# Designing an antibody Fv against Immediate-early protein 2

The target is Immediate-early protein 2: MSLFRVERAVPLAPEEVWRRLTDWPAHGRQVPLTRTRVLTPGPNGAGVRFTARTGIGRLSFDDPMEVVRWEPPAAGRPGVCRLEKSGRVVRGWAVVEVTSAPGGGSRVVWTEELSLRGLPRAFDPVLGAAGRFLFGRAVDGLLREG

The starting Fv, numbered sequentially along each chain: VH: QVQLQESGPGLVKPSETLSLTCTVSGFSVSSYVLHWVRQAPGKGLEWLGVIYLNGSTHYNTPFTSRLTISVDTSKNQFSLKLSSVTAADTAVYYCARTERGYLDHWGQGTLVTVSS VL: EIVLTQSPDFQSVTPKEKVTITCRASQSVDDLLHWYQQKPDQSPKLLIKHADTLESGIPSRFSGSGSGTDFTLTINSLEAEDAATYYCQQSLSRLQTFGQGTKLEIK

In silico complex, binder last:
Amino acid sequence: MSLFRVERAVPLAPEEVWRRLTDWPAHGRQVPLTRTRVLTPGPNGAGVRFTARTGIGRLSFDDPMEVVRWEPPAAGRPGVCRLEKSGRVVRGWAVVEVTSAPGGGSRVVWTEELSLRGLPRAFDPVLGAAGRFLFGRAVDGLLREG
Amino acid sequence: QVQLQESGPGLVKPSETLSLTCTVSGFSVSSYVLHWVRQAPGKGLEWLGVIYLNGSTHYNTPFTSRLTISVDTSKNQFSLKLSSVTAADTAVYYCARTERGYLDHWGQGTLVTVSS
Amino acid sequence: EIVLTQSPDFQSVTPKEKVTITCRASQSVDDLLHWYQQKPDQSPKLLIKHADTLESGIPSRFSGSGSGTDFTLTINSLEAEDAATYYCQQSLSRLQTFGQGTKLEIK
């Protein structure tokens, strides 16, 4: 399993950060060669499944996820979302946490642990570095004011 | 070391509320997605509902008006209440937990008979 | 609702034979299809997860295949202890469902 963590401090309110980070289709637009598709009909929240597909044509892989914890931020309460990664190729979990910062704005922590089926564990550092880079860029893109 | 155990009355009268408790050990009820499943005598498995880590629930369509699933974190338990029962609710009731969508651990099951 | 239809409903089998059980979903469930074994008076037990992945501790004579709508559970040299009812289950939908079951008996 490969672990990575992305932390950001942003001037946005926690509710707005949450809205942007949990817009699953928007994640695919932040990562090259990636499309995100929500599989489960209905509102966002616990039990929603979506998949991120990265690649070109037959040279692609899916990263299907389920929302297993969904606690939007509220006054005095941090936002917490947990994803389970249950794909054939990609396994693991992700947790996003959104808290108020002292003095205004928000603190975002995205923690993820994952593995690729059939990839020797000697490649875990490369996988972690790639994940940190790609999700760091995705988080920055989602949180950019525009 | 992961264990789930159902408990509750084995006999419930028609129109009353069936109430069951699942006591777990080896994990926290607040850390896993948890399910109730039942099986009428001689019949197949019927999924009843699920509770997610934050207490959100989804129930099988026939049960949406009668079923309540809840968690008691302090006792490390989760429970099922099924109101207005009839003889059709006679079944073995199982609690189970899921990891990544499949039910990896099940309780022993408890038979509940609905009879006058 | 995603309906899972198993075939056959019942099969009488001889030890050492290869046994094939199918599960057809009314719509695609990708690979989110799991197989369970239930012996008389016992709780169900997970055999195969995500269509083709054998659960730890399950004998290698069990295997699974398929994706989308058509799935197969195979027992490649039946043993007497494999007499049981087998269920498929999909986990794509919030409304989860089981197949109706396939009962295997030893001749």
């Amino acid at each position: 399993m490969s672990l990575f963590r992305v932390e950001r401090a942003v001037p946005l309110a926690p509710e707005e950060v949450w809205r942007r980070l949990t817009d699953w289709p928007a994640h695919g637009r932040q990562v090259p060669l990636t499309r995100t598709r929500v599989l489960t009909p209905g509102p966002n929240g616990a039990g929603v499944r979506f998949t991120a597909r990265t690649g070109i044509g037959r040279l692609s892989f899916d990263d299907p996820m389920e929302v297993v914890r969904w606690e939007p931020p509220a006054a005095g309460r941090p936002g917490v979302c947990r994803l389970e990664k249950s794909g054939r190729v990609v396994r693991g979990w992700a947790v996003v946490e959104v808290t108020s910062a002292p003095g205004g704005g928000s603190r975002v922590v995205w923690t993820e642990e994952l593995s690729l089926r059939g990839l020797p564990r000697a490649f875990d550092p490369v996988l972690g570095a790639a994940g940190r880079f790609l999700f760091g860029r995705a988080v920055d893109g989602l949180l950019r004011e525009g | 070391q992961v264990q789930l155990q159902e408990s509750g009355p084995g006999l419930v009268k028609p129109s009353e509320t069936l109430s069951l408790t699942c006591t777990v050990s080896g994990f926290s009820v607040s850390s896993y997605v948890l399910h109730w499943v039942r099986q009428a005598p001689g019949k197949g498995l019927e999924w009843l509902g699920v509770i997610y880590l934050n207490g959100s629930t989804h129930y099988n369509t026939p049960f949406t008006s009668r079923l309540t699933i809840s968690v008691d974190t302090s006792k490390n338990q989760f429970s099922l209440k099924l109101s207005s029962v009839t003889a059709a609710d006679t079944a073995v009731y199982y609690c189970a937990r899921t990891e990544r969508g499949y039910l990896d651990h099940w309780g022993q099951g408890t038979l509940v008979t609905v009879s006058s | 609702e995603i309906v899972l239809t198993q075939s056959p409903d019942f099969q009488s089998v001889t030890p050492k034979e290869k046994v094939t059980i199918t599960c057809r979903a009314s719509q695609s469930v990708d690979d989110l299809l799991h197989w369970y074994q239930q012996k008389p008076d016992q709780s169900p037990k997970l055999l195969i997860k995500h269509a083709d992945t054998l659960e730890s501790g399950i004998p290698s004579r069990f295997s699974g295949s398929g994706s989308g709508t058509d799935f197969t559970l195979t027992i490649n040299s039946l043993e007497a202890e494999d007499a049981a009812t087998y269920y498929c289950q999909q986990s794509l939908s919030r409304l989860q469902t089981f197949g109706q079951g396939t009962k295997l008996e030893i001749k």

All structures and binding changes here are computed predictions, not laboratory measurements.

## Trial 1

Heavy-chain Tyr52 lies against target Ala46, Gly47, Glu66 and Val68 and hydrogen-bonds to Glu66, while heavy-chain Arg100 touches target Ser86. What do p.Tyr52Arg and p.Arg100Lys do together?

Result: A large predicted loss, so the starting design remains the incumbent. The variant cannot be placed reliably on the target. Losing the tyrosine's broad contact is a plausible cause, but neither mutation is isolated.

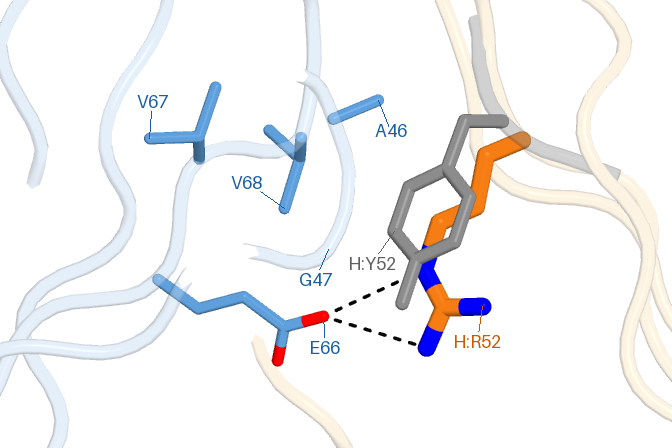
Heavy-chain p.Tyr52Arg, old side chain gray and new orange, with target Ala46, Gly47, Glu66 and Val68 in blue. Here and below, any dashes link polar atoms that lie close in one sampled model; the text goes by what most predictions agree on, which may be fewer bonds.

## Trial 2

Light-chain Leu32 only grazes target Arg49 and Ser86. How does p.Leu32Phe fare?

Result: Predicted affinity increases, and the variant becomes the incumbent. The ring rests against target Leu39 and Arg49, and light-chain His50 gains a backbone hydrogen bond to target Arg88. The larger, flat side chain probably fills space that leucine leaves open.

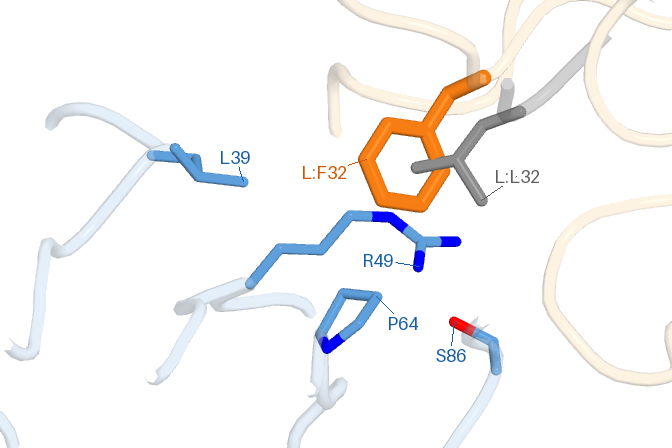
Light-chain p.Leu32Phe with target Leu39, Arg49, Pro64 and Ser86.

## Trial 3

Heavy-chain Arg100 contacts target Ser86 and Arg91, bringing like charges close. What follows from the small, neutral side chain of p.Arg100Ser?

Result: The variant is predicted to bind far worse, and the incumbent stays. No dependable structure emerges to explain why. Serine may be too short to provide contacts that outweigh the repulsion.

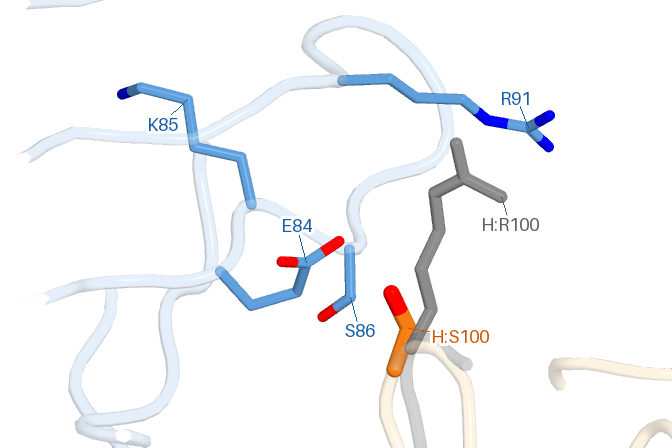
Heavy-chain p.Arg100Ser, overlaid on the earlier pose, with target Glu84, Lys85, Ser86 and Arg91.

## Trial 4

Heavy-chain His58 hydrogen-bonds to the backbone of target Ala46, and light-chain Gln96 has no steady target partner. What happens with heavy-chain p.His58Tyr and light-chain p.Gln96Arg?

Result: A predicted gain, and both are carried forward. The tyrosine keeps the hydrogen bond and also leans on Ala46. The arginine forms a salt bridge with target Glu66, despite nearby target Arg49, and heavy-chain Arg100 gains a backbone hydrogen bond to target Glu84. Packing, charge pairing or both could be responsible.

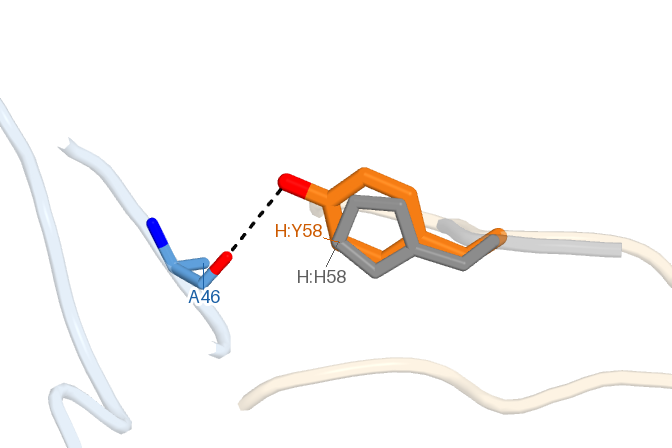
Heavy-chain p.His58Tyr with target Ala46.

## Trial 5

Heavy-chain Leu53 sits against target Val68, their backbones hydrogen-bonded, and light-chain Ser91 makes a backbone hydrogen bond to target Arg49. How does the design respond to heavy-chain p.Leu53Val and light-chain p.Ser91Lys?

Result: Predicted affinity decreases sharply, and the incumbent holds. The binding geometry is uncertain. Valine may fit less snugly than leucine, or Arg49 may repel the lysine.

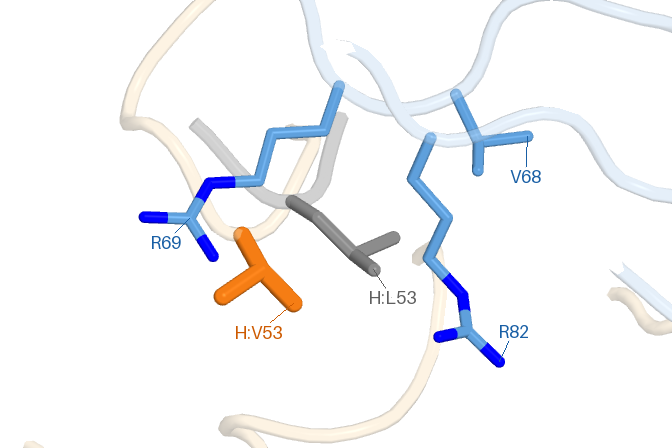
Heavy-chain p.Leu53Val, overlaid on the earlier pose, with target Val68, Arg69 and Arg82.

## Trial 6

Heavy-chain Asn54 touches target Arg69 and Glu71 and hydrogen-bonds to the backbone of target Trp70. Light-chain Leu92 meets target Leu39. What comes of heavy-chain p.Asn54Trp with light-chain p.Leu92His?

Result: The pair is predicted to be harmful and is dropped. Tryptophan still touches Arg69 and Glu71 but lacks the hydrogen bond, while histidine only brushes target Leu39 and Arg49. New contacts, from heavy-chain Arg100 to target Lys85 and light-chain Phe32 to target Ser86, apparently fail to compensate.

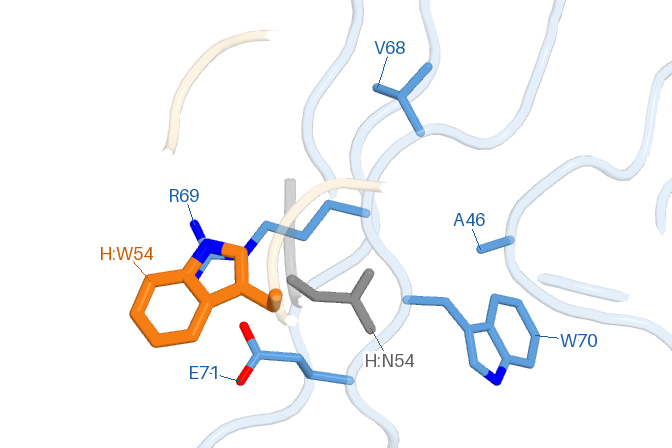
Heavy-chain p.Asn54Trp with target Arg69, Trp70 and Glu71.

## Trial 7

Light-chain His50 hydrogen-bonds to the target backbone at Ser86. Light-chain Arg94 does so at Pro43 and Ala46, and lies against target Gly47. What should we expect from p.His50Tyr and p.Arg94Ile?

Result: Predicted affinity falls steeply, leaving the incumbent in place. No trustworthy pose emerges. Isoleucine's side chain cannot donate hydrogen bonds, which may matter, though the bulkier tyrosine could also contribute.

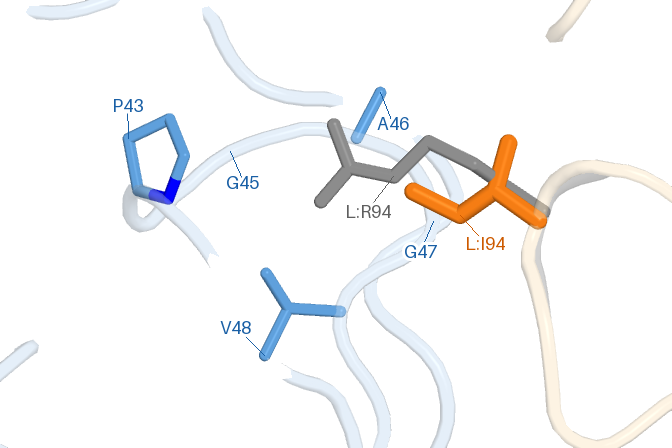
Light-chain p.Arg94Ile, overlaid on the earlier pose, with target Pro43, Ala46 and Gly47.

## Trial 8

Light-chain Asp30 forms a salt bridge with target Arg37, and light-chain Leu92 contacts target Leu39. Where do p.Asp30Asn and p.Leu92Ala lead?

Result: To a large predicted loss, and neither is kept. The modelled complex is too uncertain to read, but removing the charge, shortening the hydrophobic side chain or both could explain it.

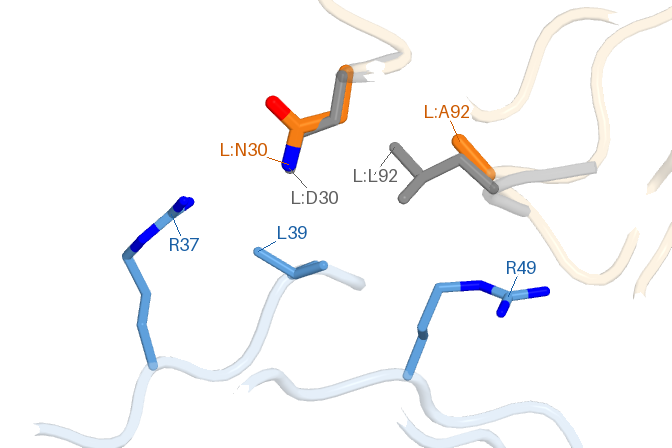
Light-chain p.Leu92Ala and p.Asp30Asn, overlaid on the earlier pose, with target Arg37, Leu39 and Arg49.

## Trial 9

Heavy-chain Tyr58 touches and hydrogen-bonds to target Ala46. Heavy-chain Arg100 contacts target Ser86 and Arg91, with backbone-mediated hydrogen bonds to target Glu84 and Gly87. What is the effect of p.Tyr58Glu and p.Arg100Leu?

Result: The variant is predicted to bind much worse and is discarded. Glutamate finds no steady partner, leucine retains only Ser86, and heavy-chain Tyr52 loses its hold on target Glu66. The damage probably reflects contacts lost at several sites.

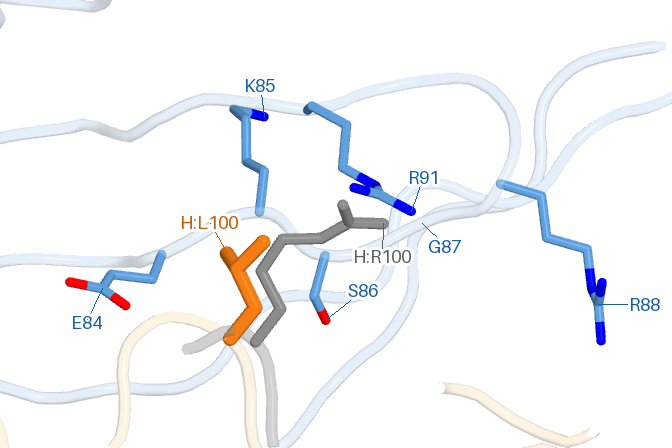
Heavy-chain p.Arg100Leu with target Glu84, Ser86, Gly87 and Arg91.

## Trial 10

Neither heavy-chain Glu99 nor light-chain Glu55 consistently touches the target. What do heavy-chain p.Glu99Arg and light-chain p.Glu55Gln bring?

Result: Together they are predicted to be helpful, and both join the incumbent. Neither new residue makes steady target contact. Heavy-chain Asn54 now rests against target Trp70, while heavy-chain Arg100 loses its backbone hydrogen bond to target Glu84. These shifts do not clearly explain the gain; altered charge or loop shape might.

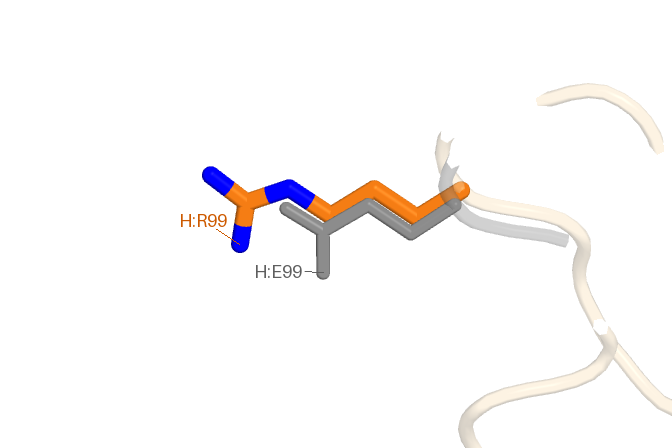
Heavy-chain p.Glu99Arg, with no target residue close enough to draw.

## Trial 11

Heavy-chain Arg100 now hydrogen-bonds to the backbone of target Lys85 and still contacts target Ser86 and Arg91. How does p.Arg100Asn compare?

Result: It is predicted to be harmless, with no clear gain, so the incumbent keeps arginine. Asparagine touches Ser86 and makes a backbone hydrogen bond to target Arg49. That bond and relief from repulsion near Arg91 may offset the lost contacts.

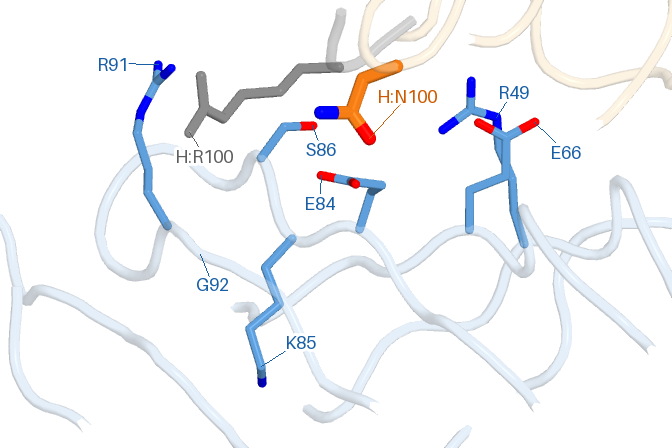
Heavy-chain p.Arg100Asn with target Arg49, Lys85, Ser86 and Arg91.

## Trial 12

Heavy-chain Leu53 lies along target Val68 and Arg69, bonded backbone to backbone with Val68, and light-chain Leu92 touches target Leu39. What happens under heavy-chain p.Leu53Ile and light-chain p.Leu92Lys?

Result: The pair is predicted to be very harmful, and the incumbent stands. Without a reliable pose, we can only infer that isoleucine's branching near the backbone fits poorly, or that lysine is unwelcome on a hydrophobic spot near arginines.

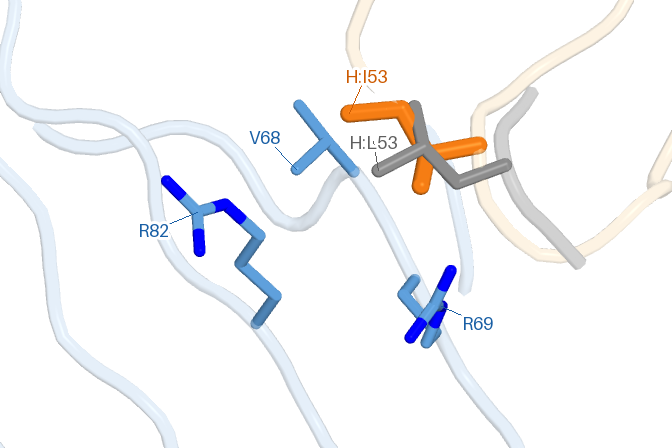
Heavy-chain p.Leu53Ile, overlaid on the earlier pose, with target Val68, Arg69 and Arg82.

## Trial 13

Heavy-chain Gly101 just brushes target Arg49, and light-chain Ala51 has no steady target contact. What do heavy-chain p.Gly101Trp and light-chain p.Ala51Trp do?

Result: They bring a large predicted loss and are not kept. The heavy-chain tryptophan contacts target Arg49, Met65, Glu66 and Ser86, hydrogen-bonding to Ser86, while the light-chain one skims target Arg88. These added contacts do not explain the loss, though either ring might strain the binder's loops.

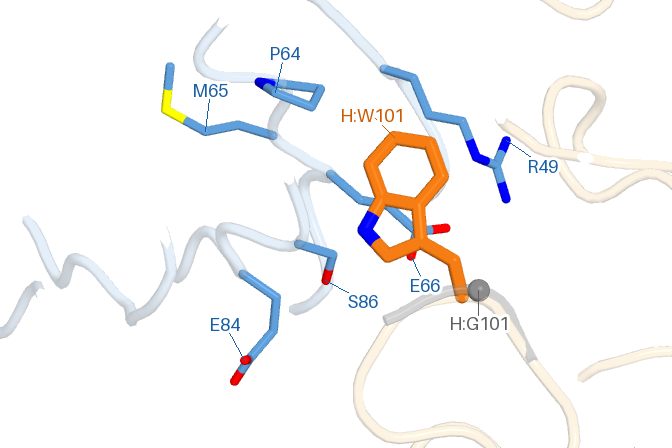
Heavy-chain p.Gly101Trp with target Arg49, Met65, Glu66 and Ser86.

## Trial 14

Heavy-chain Leu53 touches target Val68 and Arg69 and shares a backbone hydrogen bond with Val68. What does p.Leu53Asn do alone?

Result: Predicted affinity decreases, and leucine stays. Asparagine keeps the same partners and the backbone bond, so the contacts alone give no explanation. Leucine's nonpolar surface probably suits Val68 and the hydrocarbon stem of Arg69 better than an amide does.

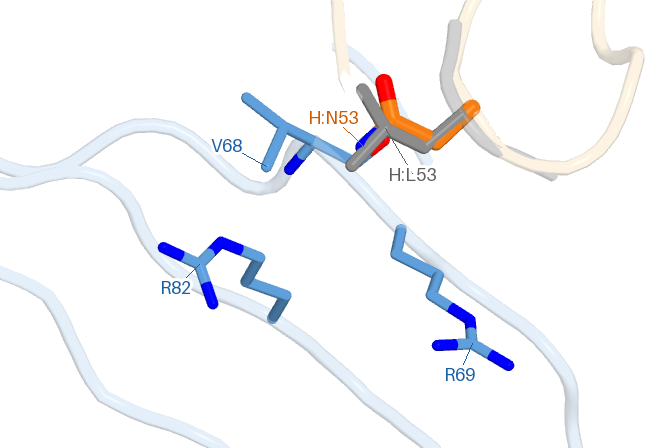
Heavy-chain p.Leu53Asn with target Val68, Arg69 and Arg82.

## Trial 15

Heavy-chain Asn54 contacts target Arg69, Trp70 and Glu71, hydrogen-bonding to the Trp70 backbone, while heavy-chain Gly101 scarcely reaches target Arg49. How do p.Asn54Gly and p.Gly101Gln fare?

Result: Predicted affinity is about unchanged, and the incumbent remains. The new glycine only grazes Arg69 and Glu71. Glutamine lies against Arg49 and hydrogen-bonds to it, and light-chain Leu92 gains a backbone hydrogen bond to the same residue. Gains and losses may cancel.

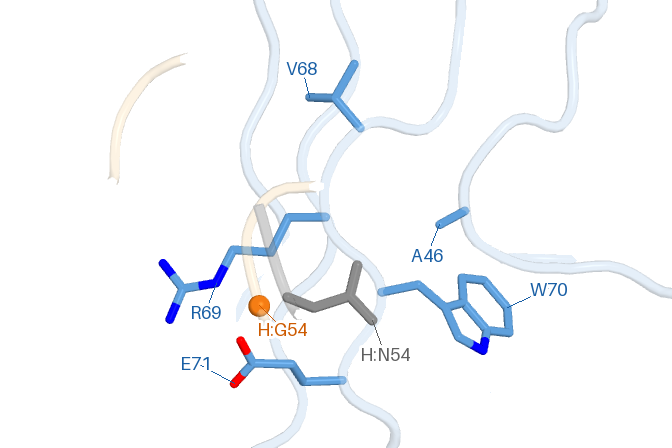
Heavy-chain p.Asn54Gly with target Arg69, Trp70 and Glu71.

## What does this target want?

The best design is the incumbent from trial 10, predicted to bind far better than the start, with a confidently modelled interface. It carries heavy-chain p.His58Tyr and p.Glu99Arg, and light-chain p.Leu32Phe, p.Glu55Gln and p.Gln96Arg.

Its sequence: VH: QVQLQESGPGLVKPSETLSLTCTVSGFSVSSYVLHWVRQAPGKGLEWLGVIYLNGSTYYNTPFTSRLTISVDTSKNQFSLKLSSVTAADTAVYYCARTRRGYLDHWGQGTLVTVSS VL: EIVLTQSPDFQSVTPKEKVTITCRASQSVDDFLHWYQQKPDQSPKLLIKHADTLQSGIPSRFSGSGSGTDFTLTINSLEAEDAATYYCQQSLSRLRTFGQGTKLEIK

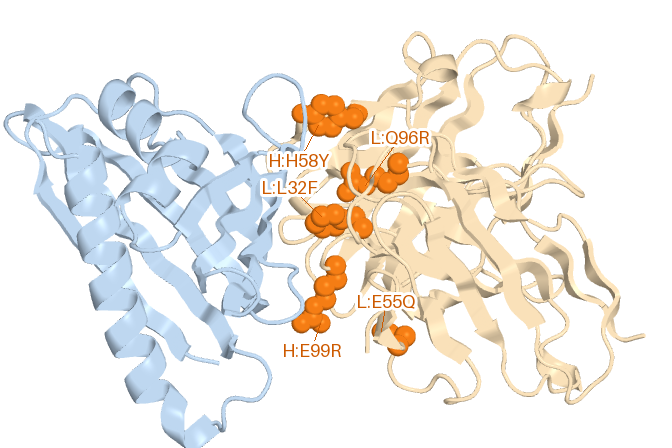
The final complex, with the target pale blue, the binder pale orange and side chains that differ from the start as orange spheres.

In the heavy chain, the predictions favor aromatic hydrogen-bonding residues: Tyr52 against target Glu66 and Val68, and Tyr58 against target Ala46. They also favor nonpolar Leu53 beside target Val68, with heavy-chain Asn54 extending the contact to target Trp70. Heavy-chain position 100 seems to need a polar side chain with some reach, since arginine and asparagine both serve near target Ser86, whereas serine, tried in an earlier incumbent, does not.

In the light chain, they favor aromatic Phe32 and hydrophobic Leu92 around target Leu39, Arg94 bonded to the target backbone, and Arg96 paired with target Glu66. Light-chain Ser91 and His50 supply backbone hydrogen bonds, while light-chain Asp31 and Asp52, never mutated, form salt bridges with target Arg88. Replacing the two noncontacting glutamates together is favored too.

The predictions argue against a polar amide at heavy-chain 53 and serine at heavy-chain 100. They also disfavor designs that introduce lysine at light-chain 91 or 92, replace light-chain Asp30 or Arg94, or put tryptophans at heavy-chain 101 and light-chain 51. Those last warnings rest on paired mutations, so each residue's share remains uncertain.